Researcher: The target is an Actinomycetes protein containing a bacterial bifunctional deaminase-reductase C-terminal domain, and the binder is a nanobody.

Target sequence: MLAQLGQSIDGFIASRTGDAEYVTGDADREHLHRLRALVDAVVVGAATVAADDARLTVRAVPGDNPVRVVLDPRGVLPQDTATLTDGAAATLWVVGPEVEVPDGLADHVEVVRWEDDGPMAPHQVLDLLAARGLTRVLVEGGGRLVSAFVEAGAVDRLFLTTAPVLIGDGVPGLRVGGTDRLADALRPAARRWVLGEDVVTEFVLRDGAPEGGATGRGVTSRPPLRSVGHVPAEDEQVHVVDPDPQGA

Starting design: QVQLQESGGGLVQAGGSLRLSCTTSGFRVNVMNNSWFRQAPGEEREFVGAIRPVGGLTDYADSVKGRFTISRDNAKNTFYLQMNSLKTEDTAVYYCAAGYRKNVRYPSAYLYWGQGTQVTVSS

Co-folded model of the target and the binder:
Amino acid sequence: MLAQLGQSIDGFIASRTGDAEYVTGDADREHLHRLRALVDAVVVGAATVAADDARLTVRAVPGDNPVRVVLDPRGVLPQDTATLTDGAAATLWVVGPEVEVPDGLADHVEVVRWEDDGPMAPHQVLDLLAARGLTRVLVEGGGRLVSAFVEAGAVDRLFLTTAPVLIGDGVPGLRVGGTDRLADALRPAARRWVLGEDVVTEFVLRDGAPEGGATGRGVTSRPPLRSVGHVPAEDEQVHVVDPDPQGA
Amino acid sequence: QVQLQESGGGLVQAGGSLRLSCTTSGFRVNVMNNSWFRQAPGEEREFVGAIRPVGGLTDYADSVKGRFTISRDNAKNTFYLQMNSLKTEDTAVYYCAAGYRKNVRYPSAYLYWGQGTQVTVSS
């Protein structure tokens, strides 16, 4: 289970007005597309797709498209978004139990109705995908979605790209629960490298035991907080790190 | 509940043609990779071909390339294997399969399987 987030060095993914264009550069975009090419499915919040009209496809590098999973507990995804209309990859549109789904959806779209009364918690989302054979998963999305998956202990590797930009205030990037003492903070194994003007940090949050071989001990993590790890139903102003197409 | 059912198998002379159908329910046929596998007596299950969702990109085993064609009909929630220029070595039980995973040539990529339909090619 992978997560990826691009943010400013001061920890934001967008300005106060939601402007998220070009937070990270082209090398980070290529890295993101490589991650998409390695997984079965990519997960994103509906608010992010609504804001950015993200395509979630592999374009900057060679590779096959993942299944696009859009989490939409309140049914806020506009009907004209690329994920619902472009026919570029399969889309699983995961909706809350009472969401009204329009007729005439494109052939590449499958509606998956969430049947629990509770939130779309990260482990339950992963269980829904695993039941479909989608076991290699990338969470892209805003800081809230990525943070929820990290706090739930659901992420094996986190790729956090920091750009040399100071946004000051705006839509938060990565925010995990926090600790009263630094001795209690997560200090996972990490490596870093340069992506153009940006720096990516790969955190090993769970020991990457191969499929079929479970040690039960990953990278040191805190127990999940109760209610942490559900997909926020509202105000997920998450902008996908995938910037506008730059052409070849 | 996802279900797949093959039809259209039977006996045919070498050089002849058959069209197999896989009727699906419980999912939209264009959301998954759809594939055909075959198994002769005493052999392991062999990849025949696959069609990806969206764009209809196809992949075929070398042994059938140019003779077999996979297609689908989204309105009927059905996908097909058109088999032309049949040879006696094409005799097998043919299975349809569906799944989300990218590596379409391997049985492990597929979560759902049909029961199989016999194809017999006589000389």

How does this design sit on the target?

Modeller: It has no reliable placement. Every structure and outcome here comes from computational prediction, with no assay behind it. Residues are numbered sequentially along each chain, not by an antibody scheme. Each step mutates the baseline, the best binder so far.

Researcher: How do Asn30His in CDR1 and Lys102Leu in CDR3 together affect recognition?

Modeller: Neither original residue has dependable contacts, and predicted recognition suffers. The placement stays uncertain, so contacts cannot explain why. The start remains the baseline.

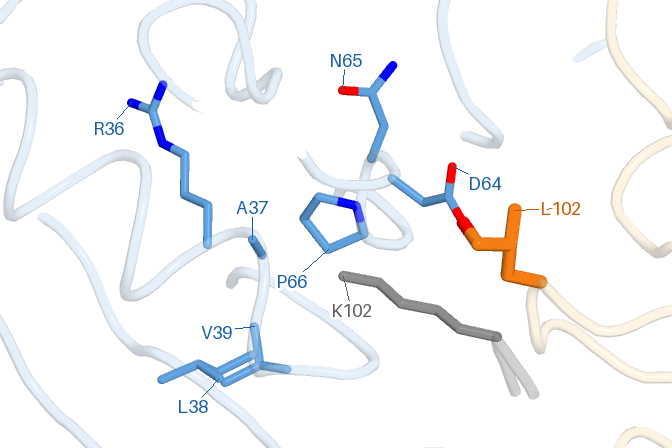
Lys102Leu, with the old side chain gray and the new one orange, near target residues Arg36 to Val39 and Asp64 to Pro66 in blue. Throughout, dashed lines are the polar contacts of just the one model drawn; the description keeps to bonds found in a majority of the models.

Researcher: Which way does binding move with Val54His, in CDR2?

Modeller: Val54 has no assignable partners, and predicted binding moves downward. The variant also lacks a trustworthy pose, leaving the cause open, and is dropped.

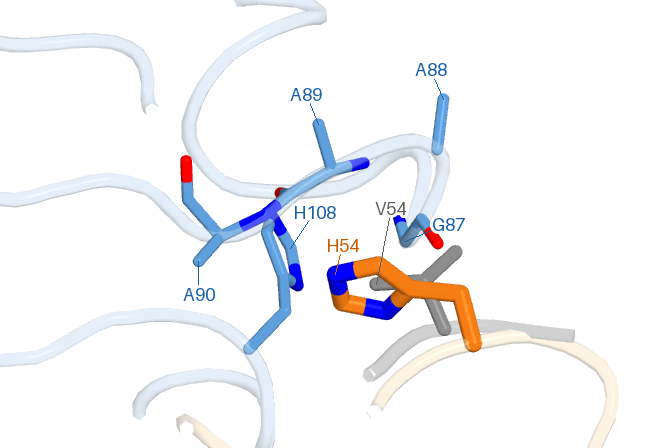
Val54His with target residues Gly87 to Ala90 and His108.

Researcher: Is Val54Gly a good or bad idea?

Modeller: Against that same valine, a very good one: predicted affinity rises sharply. The binder now has a defined pose, with Gly54 grazing the target's Gly87 and Ala88. Probably the branched valine crowds this target loop, and glycine allows a close approach. This becomes the baseline.

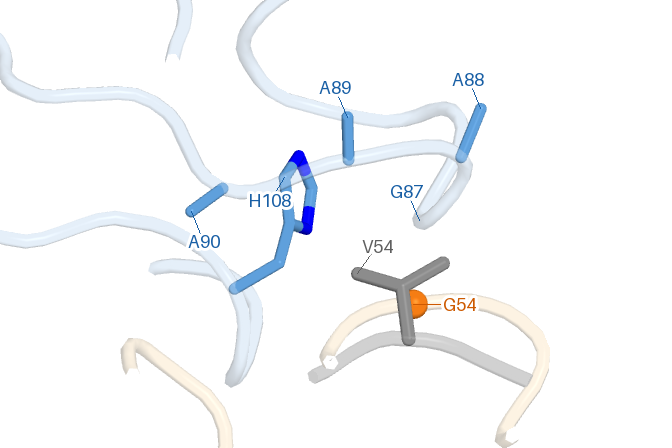
Val54Gly with target residues Gly87 to Ala90 and His108.

Researcher: What do Arg28Thr and Val31Leu, both in CDR1, do to recognition?

Modeller: Arg28 hydrogen-bonds to the target backbone at Leu105, Ala106 and Val109, and lies against Asp107, forming a salt bridge. Val31 rests on the target's His108, Val109 and Glu110. Predicted recognition suffers badly, and the pose becomes uncertain. Threonine's short reach or leucine's extra bulk could be responsible. Neither is kept.

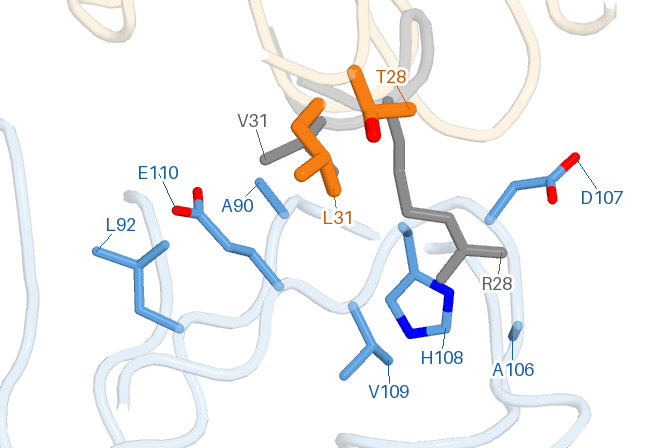
Arg28Thr and Val31Leu with target residues including Ala106 to Glu110.

Researcher: And the direction for Val31Ile alone?

Modeller: Valine sits on that same His108 to Glu110 stretch, and predicted binding goes steeply downward. Isoleucine touches the same three residues, so the contacts don't explain the loss, though a snug site may not tolerate another carbon. Valine stays.

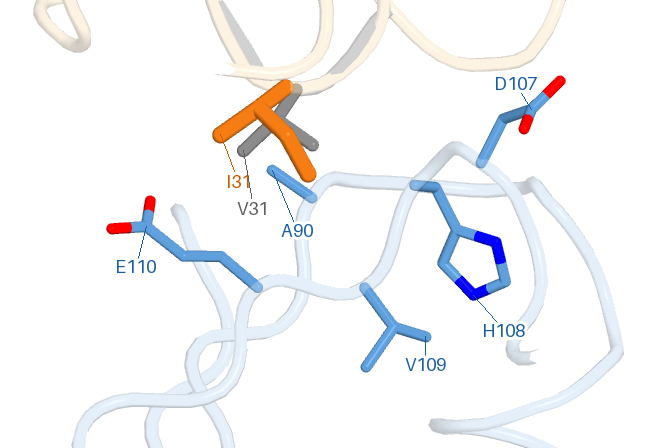
Val31Ile near target residues Ala90 and Asp107 to Glu110, with the old binder overlaid on the new pose.

Researcher: Lys102Ile: good or bad for binding?

Modeller: Lys102 hydrogen-bonds to the target backbone at Arg36, Ala37, Val39 and Asp64, and leans on Asp64 and Pro66. Bad: predicted binding drops heavily, with no dependable pose. Lysine's ammonium group probably ties several backbone carbonyls together at a helix end, which isoleucine cannot do. Lysine stays.

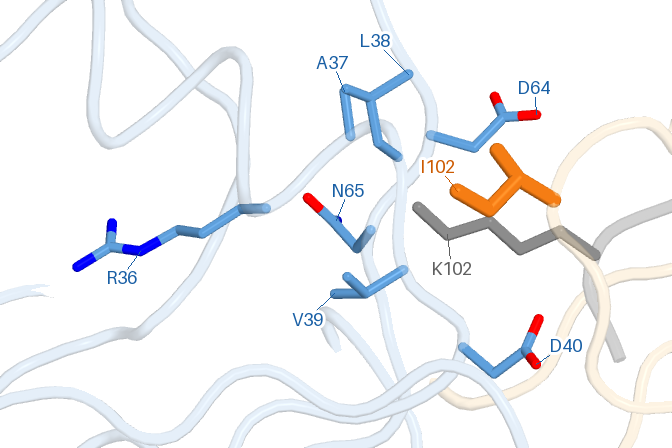
Lys102Ile with target residues Arg36 to Asp40, Asp64 and Asn65.

Researcher: How does recognition respond to Arg28Thr with Arg101Gly, in CDR3?

Modeller: Arg28 grips the target loop around Asp107, while Arg101 lies against the target's Gly133, near the similarly charged Arg136. Predicted recognition suffers greatly, and neither replacement holds a steady contact. Losing Arg28's network is a plausible cause, but the two effects aren't separated. Both arginines stay.

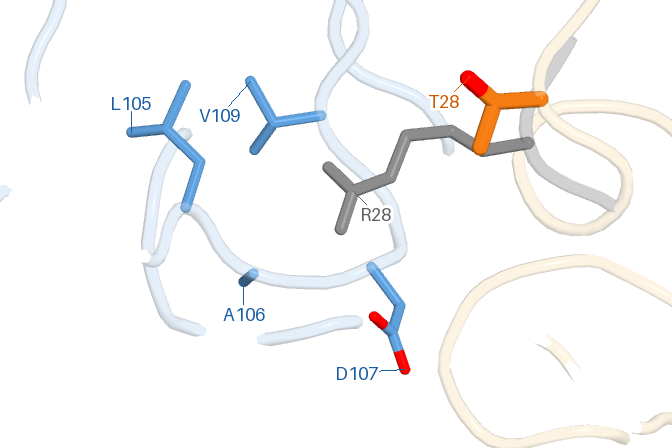
Arg28Thr with target residues Leu105, Ala106, Asp107 and Val109.

Researcher: Where does Gly54Trp take binding?

Modeller: Gly54 only brushes the target's Gly87 and Ala88. Predicted binding goes far downward, and the binder's position becomes unclear. There is probably no room for an indole ring so near that loop. The baseline stands.

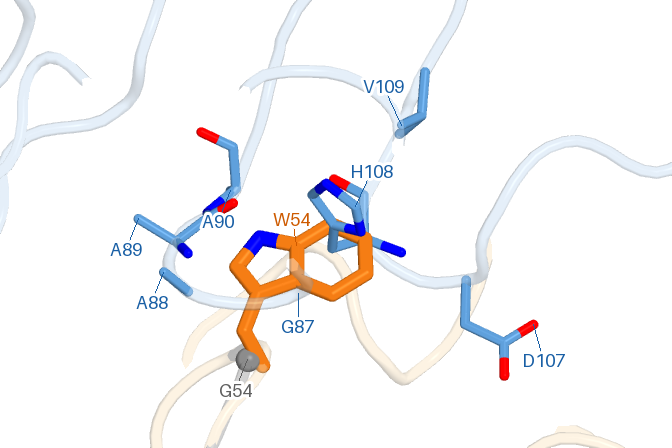
Gly54Trp overlaid on the earlier pose, with target residues Gly87 to Ala90 and Asp107 to Val109.

Researcher: Is Tyr100Ser with Arg101Lys a good or bad idea?

Modeller: Tyr100 in CDR3 nestles against the target's Val67, Arg132 and Leu134 and hydrogen-bonds to Glu110, while Arg101 meets Gly133. A bad idea: predicted binding falls a long way. Serine retains only Leu134, and lysine just skims Asp40, Gly133 and Thr135. The lost aromatic packing probably matters, although the lysine may contribute. Both are dropped.

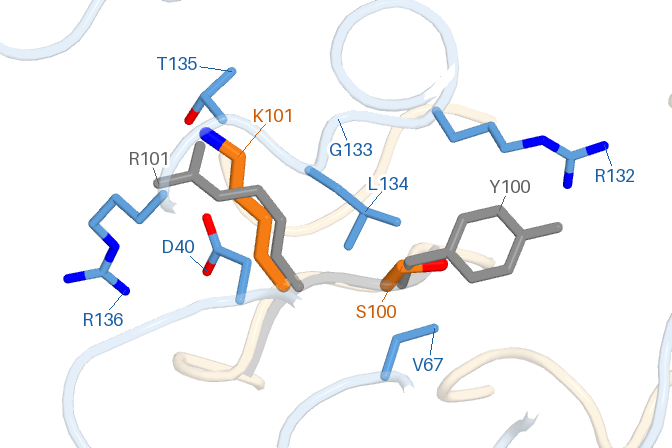
Tyr100Ser and Arg101Lys with target residues Asp40, Val67 and Arg132 to Arg136.

Researcher: What happens to recognition with Gly55Ala in CDR2 and Asn103Glu in CDR3?

Modeller: Gly55 makes faint contact with the target's Gly87, as Asn103 does with its Arg136. Predicted recognition improves. Ala55 still only grazes Gly87, while Glu103 forms a salt bridge with Arg136, despite the target's negative Asp40 nearby. That bridge may explain the gain, but neither mutation appears alone. Both join the baseline.

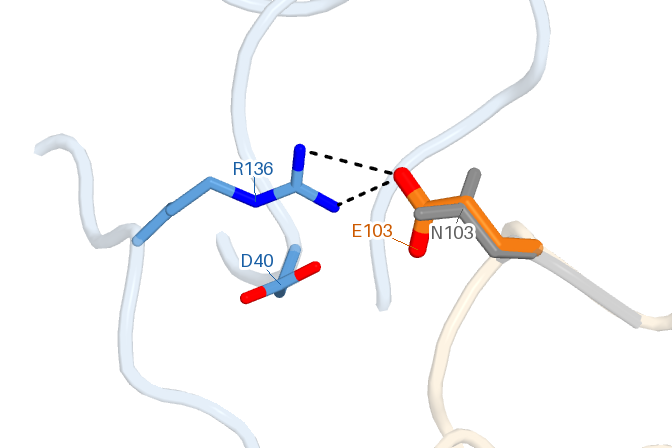
Asn103Glu near target residues Asp40 and Arg136, with the old binder overlaid on the new pose.

Researcher: Which direction for Pro53Leu in CDR2 with Leu111Gly in CDR3?

Modeller: Pro53 rests on the target's Ala90, and Leu111 on its Arg132. Sharply downward: predicted binding deteriorates, and no reliable pose remains. Leucine might crowd Ala90, or glycine might give up useful packing and loosen CDR3. Neither carries forward.

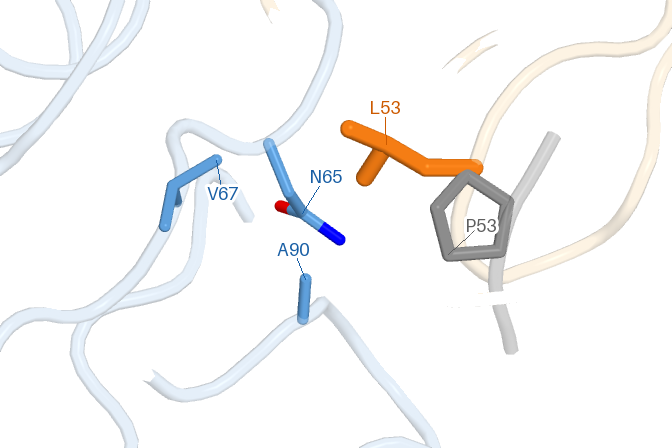
Pro53Leu with target residues Asn65, Val67 and Ala90.

Researcher: Met32Asp in CDR1 plus Arg101Ala: good or bad?

Modeller: Met32 has no consistent target partner, and Arg101 lies against the target's Gly133. Bad: predicted binding drops severely, and the placement becomes doubtful. Aspartate could disturb the binder's own loops, or alanine could be too short to reach Gly133. The baseline is unchanged.

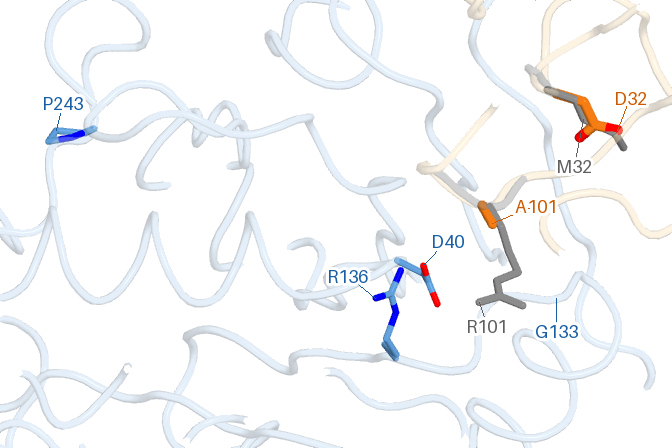
Met32Asp and Arg101Ala with target residues including Asp40, Gly133 and Arg136.

Researcher: How does Gly54Ala affect recognition?

Modeller: In this baseline, Gly54 lightly touches the target's Gly87. Predicted recognition looks essentially the same. Alanine settles against Ala88 and Ala89, while the binder's Tyr100 loses its hydrogen bond to the target's Glu110. A methyl group seems to fit, with gain and loss perhaps cancelling. Glycine stays.

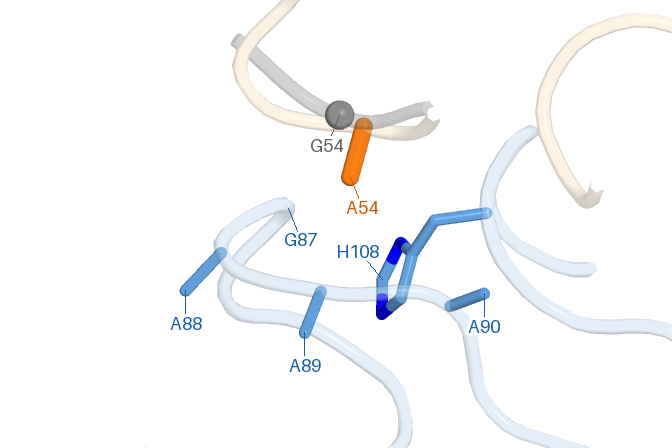
Gly54Ala with target residues Gly87 to Ala90 and His108.

Researcher: Which way does binding go with Pro53Ala?

Modeller: Pro53 sits against the target's Ala90. Upward: predicted binding improves. Alanine hardly reaches Ala90, but the binder's Ala55 now presses on the target's Ala88. Removing proline's ring may let CDR2 fit the target loop better. This becomes the baseline.

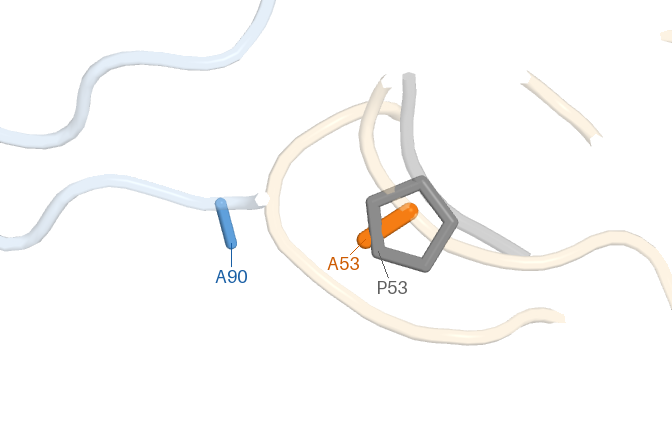
Pro53Ala with target residue Ala90.

Researcher: Is Leu111Trp a good or bad idea?

Modeller: Leu111 lies against the target's Arg132. A bad idea: predicted binding drops steeply. Tryptophan contacts Arg132 and Gly133 and hydrogen-bonds to the Ala131 backbone, yet the binder's Ala55 loses its packing against Ala88. The large ring may shift the whole binder, so local gains come at a cost elsewhere. Leucine stays.

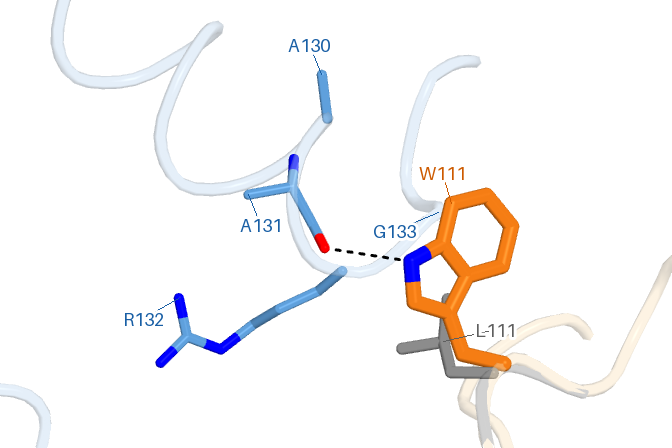
Leu111Trp with target residues Ala130 to Gly133.

Researcher: What does Gly54Lys do to recognition?

Modeller: Gly54 now skims the target's Gly87, Ala88, Ala89 and His108. Predicted recognition suffers greatly, and the pose is no longer dependable. A long, charged side chain probably cannot fit this narrow space, so it is not kept.

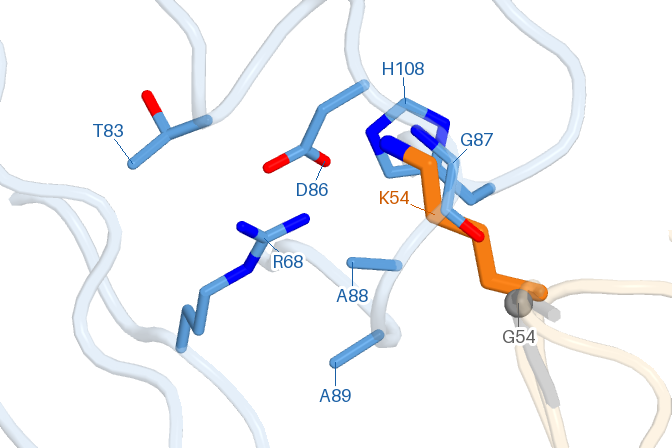
Gly54Lys overlaid on the earlier pose, with target residues including Asp86 to Ala89 and His108.

Researcher: Which design ranks best overall?

Modeller: The one carrying Pro53Ala, Val54Gly, Gly55Ala and Asn103Glu. It ranks far above the start and has a confidently predicted interface.

Final design: QVQLQESGGGLVQAGGSLRLSCTTSGFRVNVMNNSWFRQAPGEEREFVGAIRAGAGLTDYADSVKGRFTISRDNAKNTFYLQMNSLKTEDTAVYYCAAGYRKEVRYPSAYLYWGQGTQVTVSS

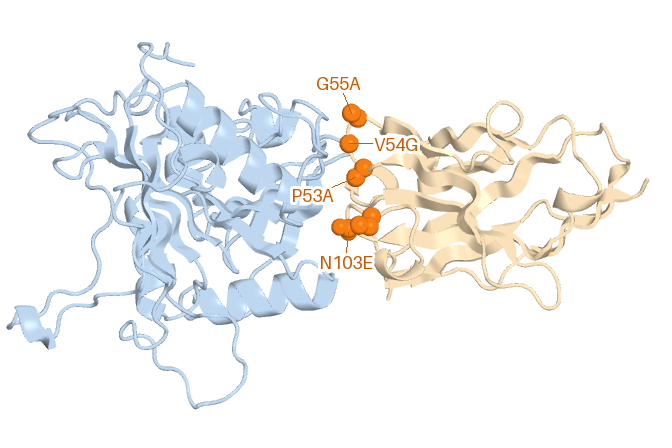
The whole final complex, with the target pale blue, the binder pale orange and the side chains that differ from the start as orange spheres.

Researcher: What does this target want from a binder?

Modeller: The predictions favor long, positive side chains that reach the target's backbone: Lys102 at Arg36, Ala37, Val39 and Asp64, and Arg28 at the loop around Asp107. They favor valine at binder position 31, against the target's His108 to Glu110, and an aromatic Tyr100 over its Val67, Arg132 and Leu134. The binder's Arg101 and Leu111 add packing, and its acidic Glu103 pairs with the target's Arg136. Support for positions 28, 100, 101 and 103 is less direct, since they change only in paired mutations. The modelled interface also has the binder's Arg52 salt-bridged to Asp64, and its Asn30 and framework Asn74 against Asp107.

At binder positions 53 to 55, the predictions favor small residues beside the target's Gly87 to Ala90 loop, where Ala55 makes a backbone-to-backbone hydrogen bond with Gly87. They argue against anything larger than alanine at 54, a hydrophobic replacement for Lys102, extra bulk at 31 and tryptophan at 111, even where the bigger residue keeps or adds contacts.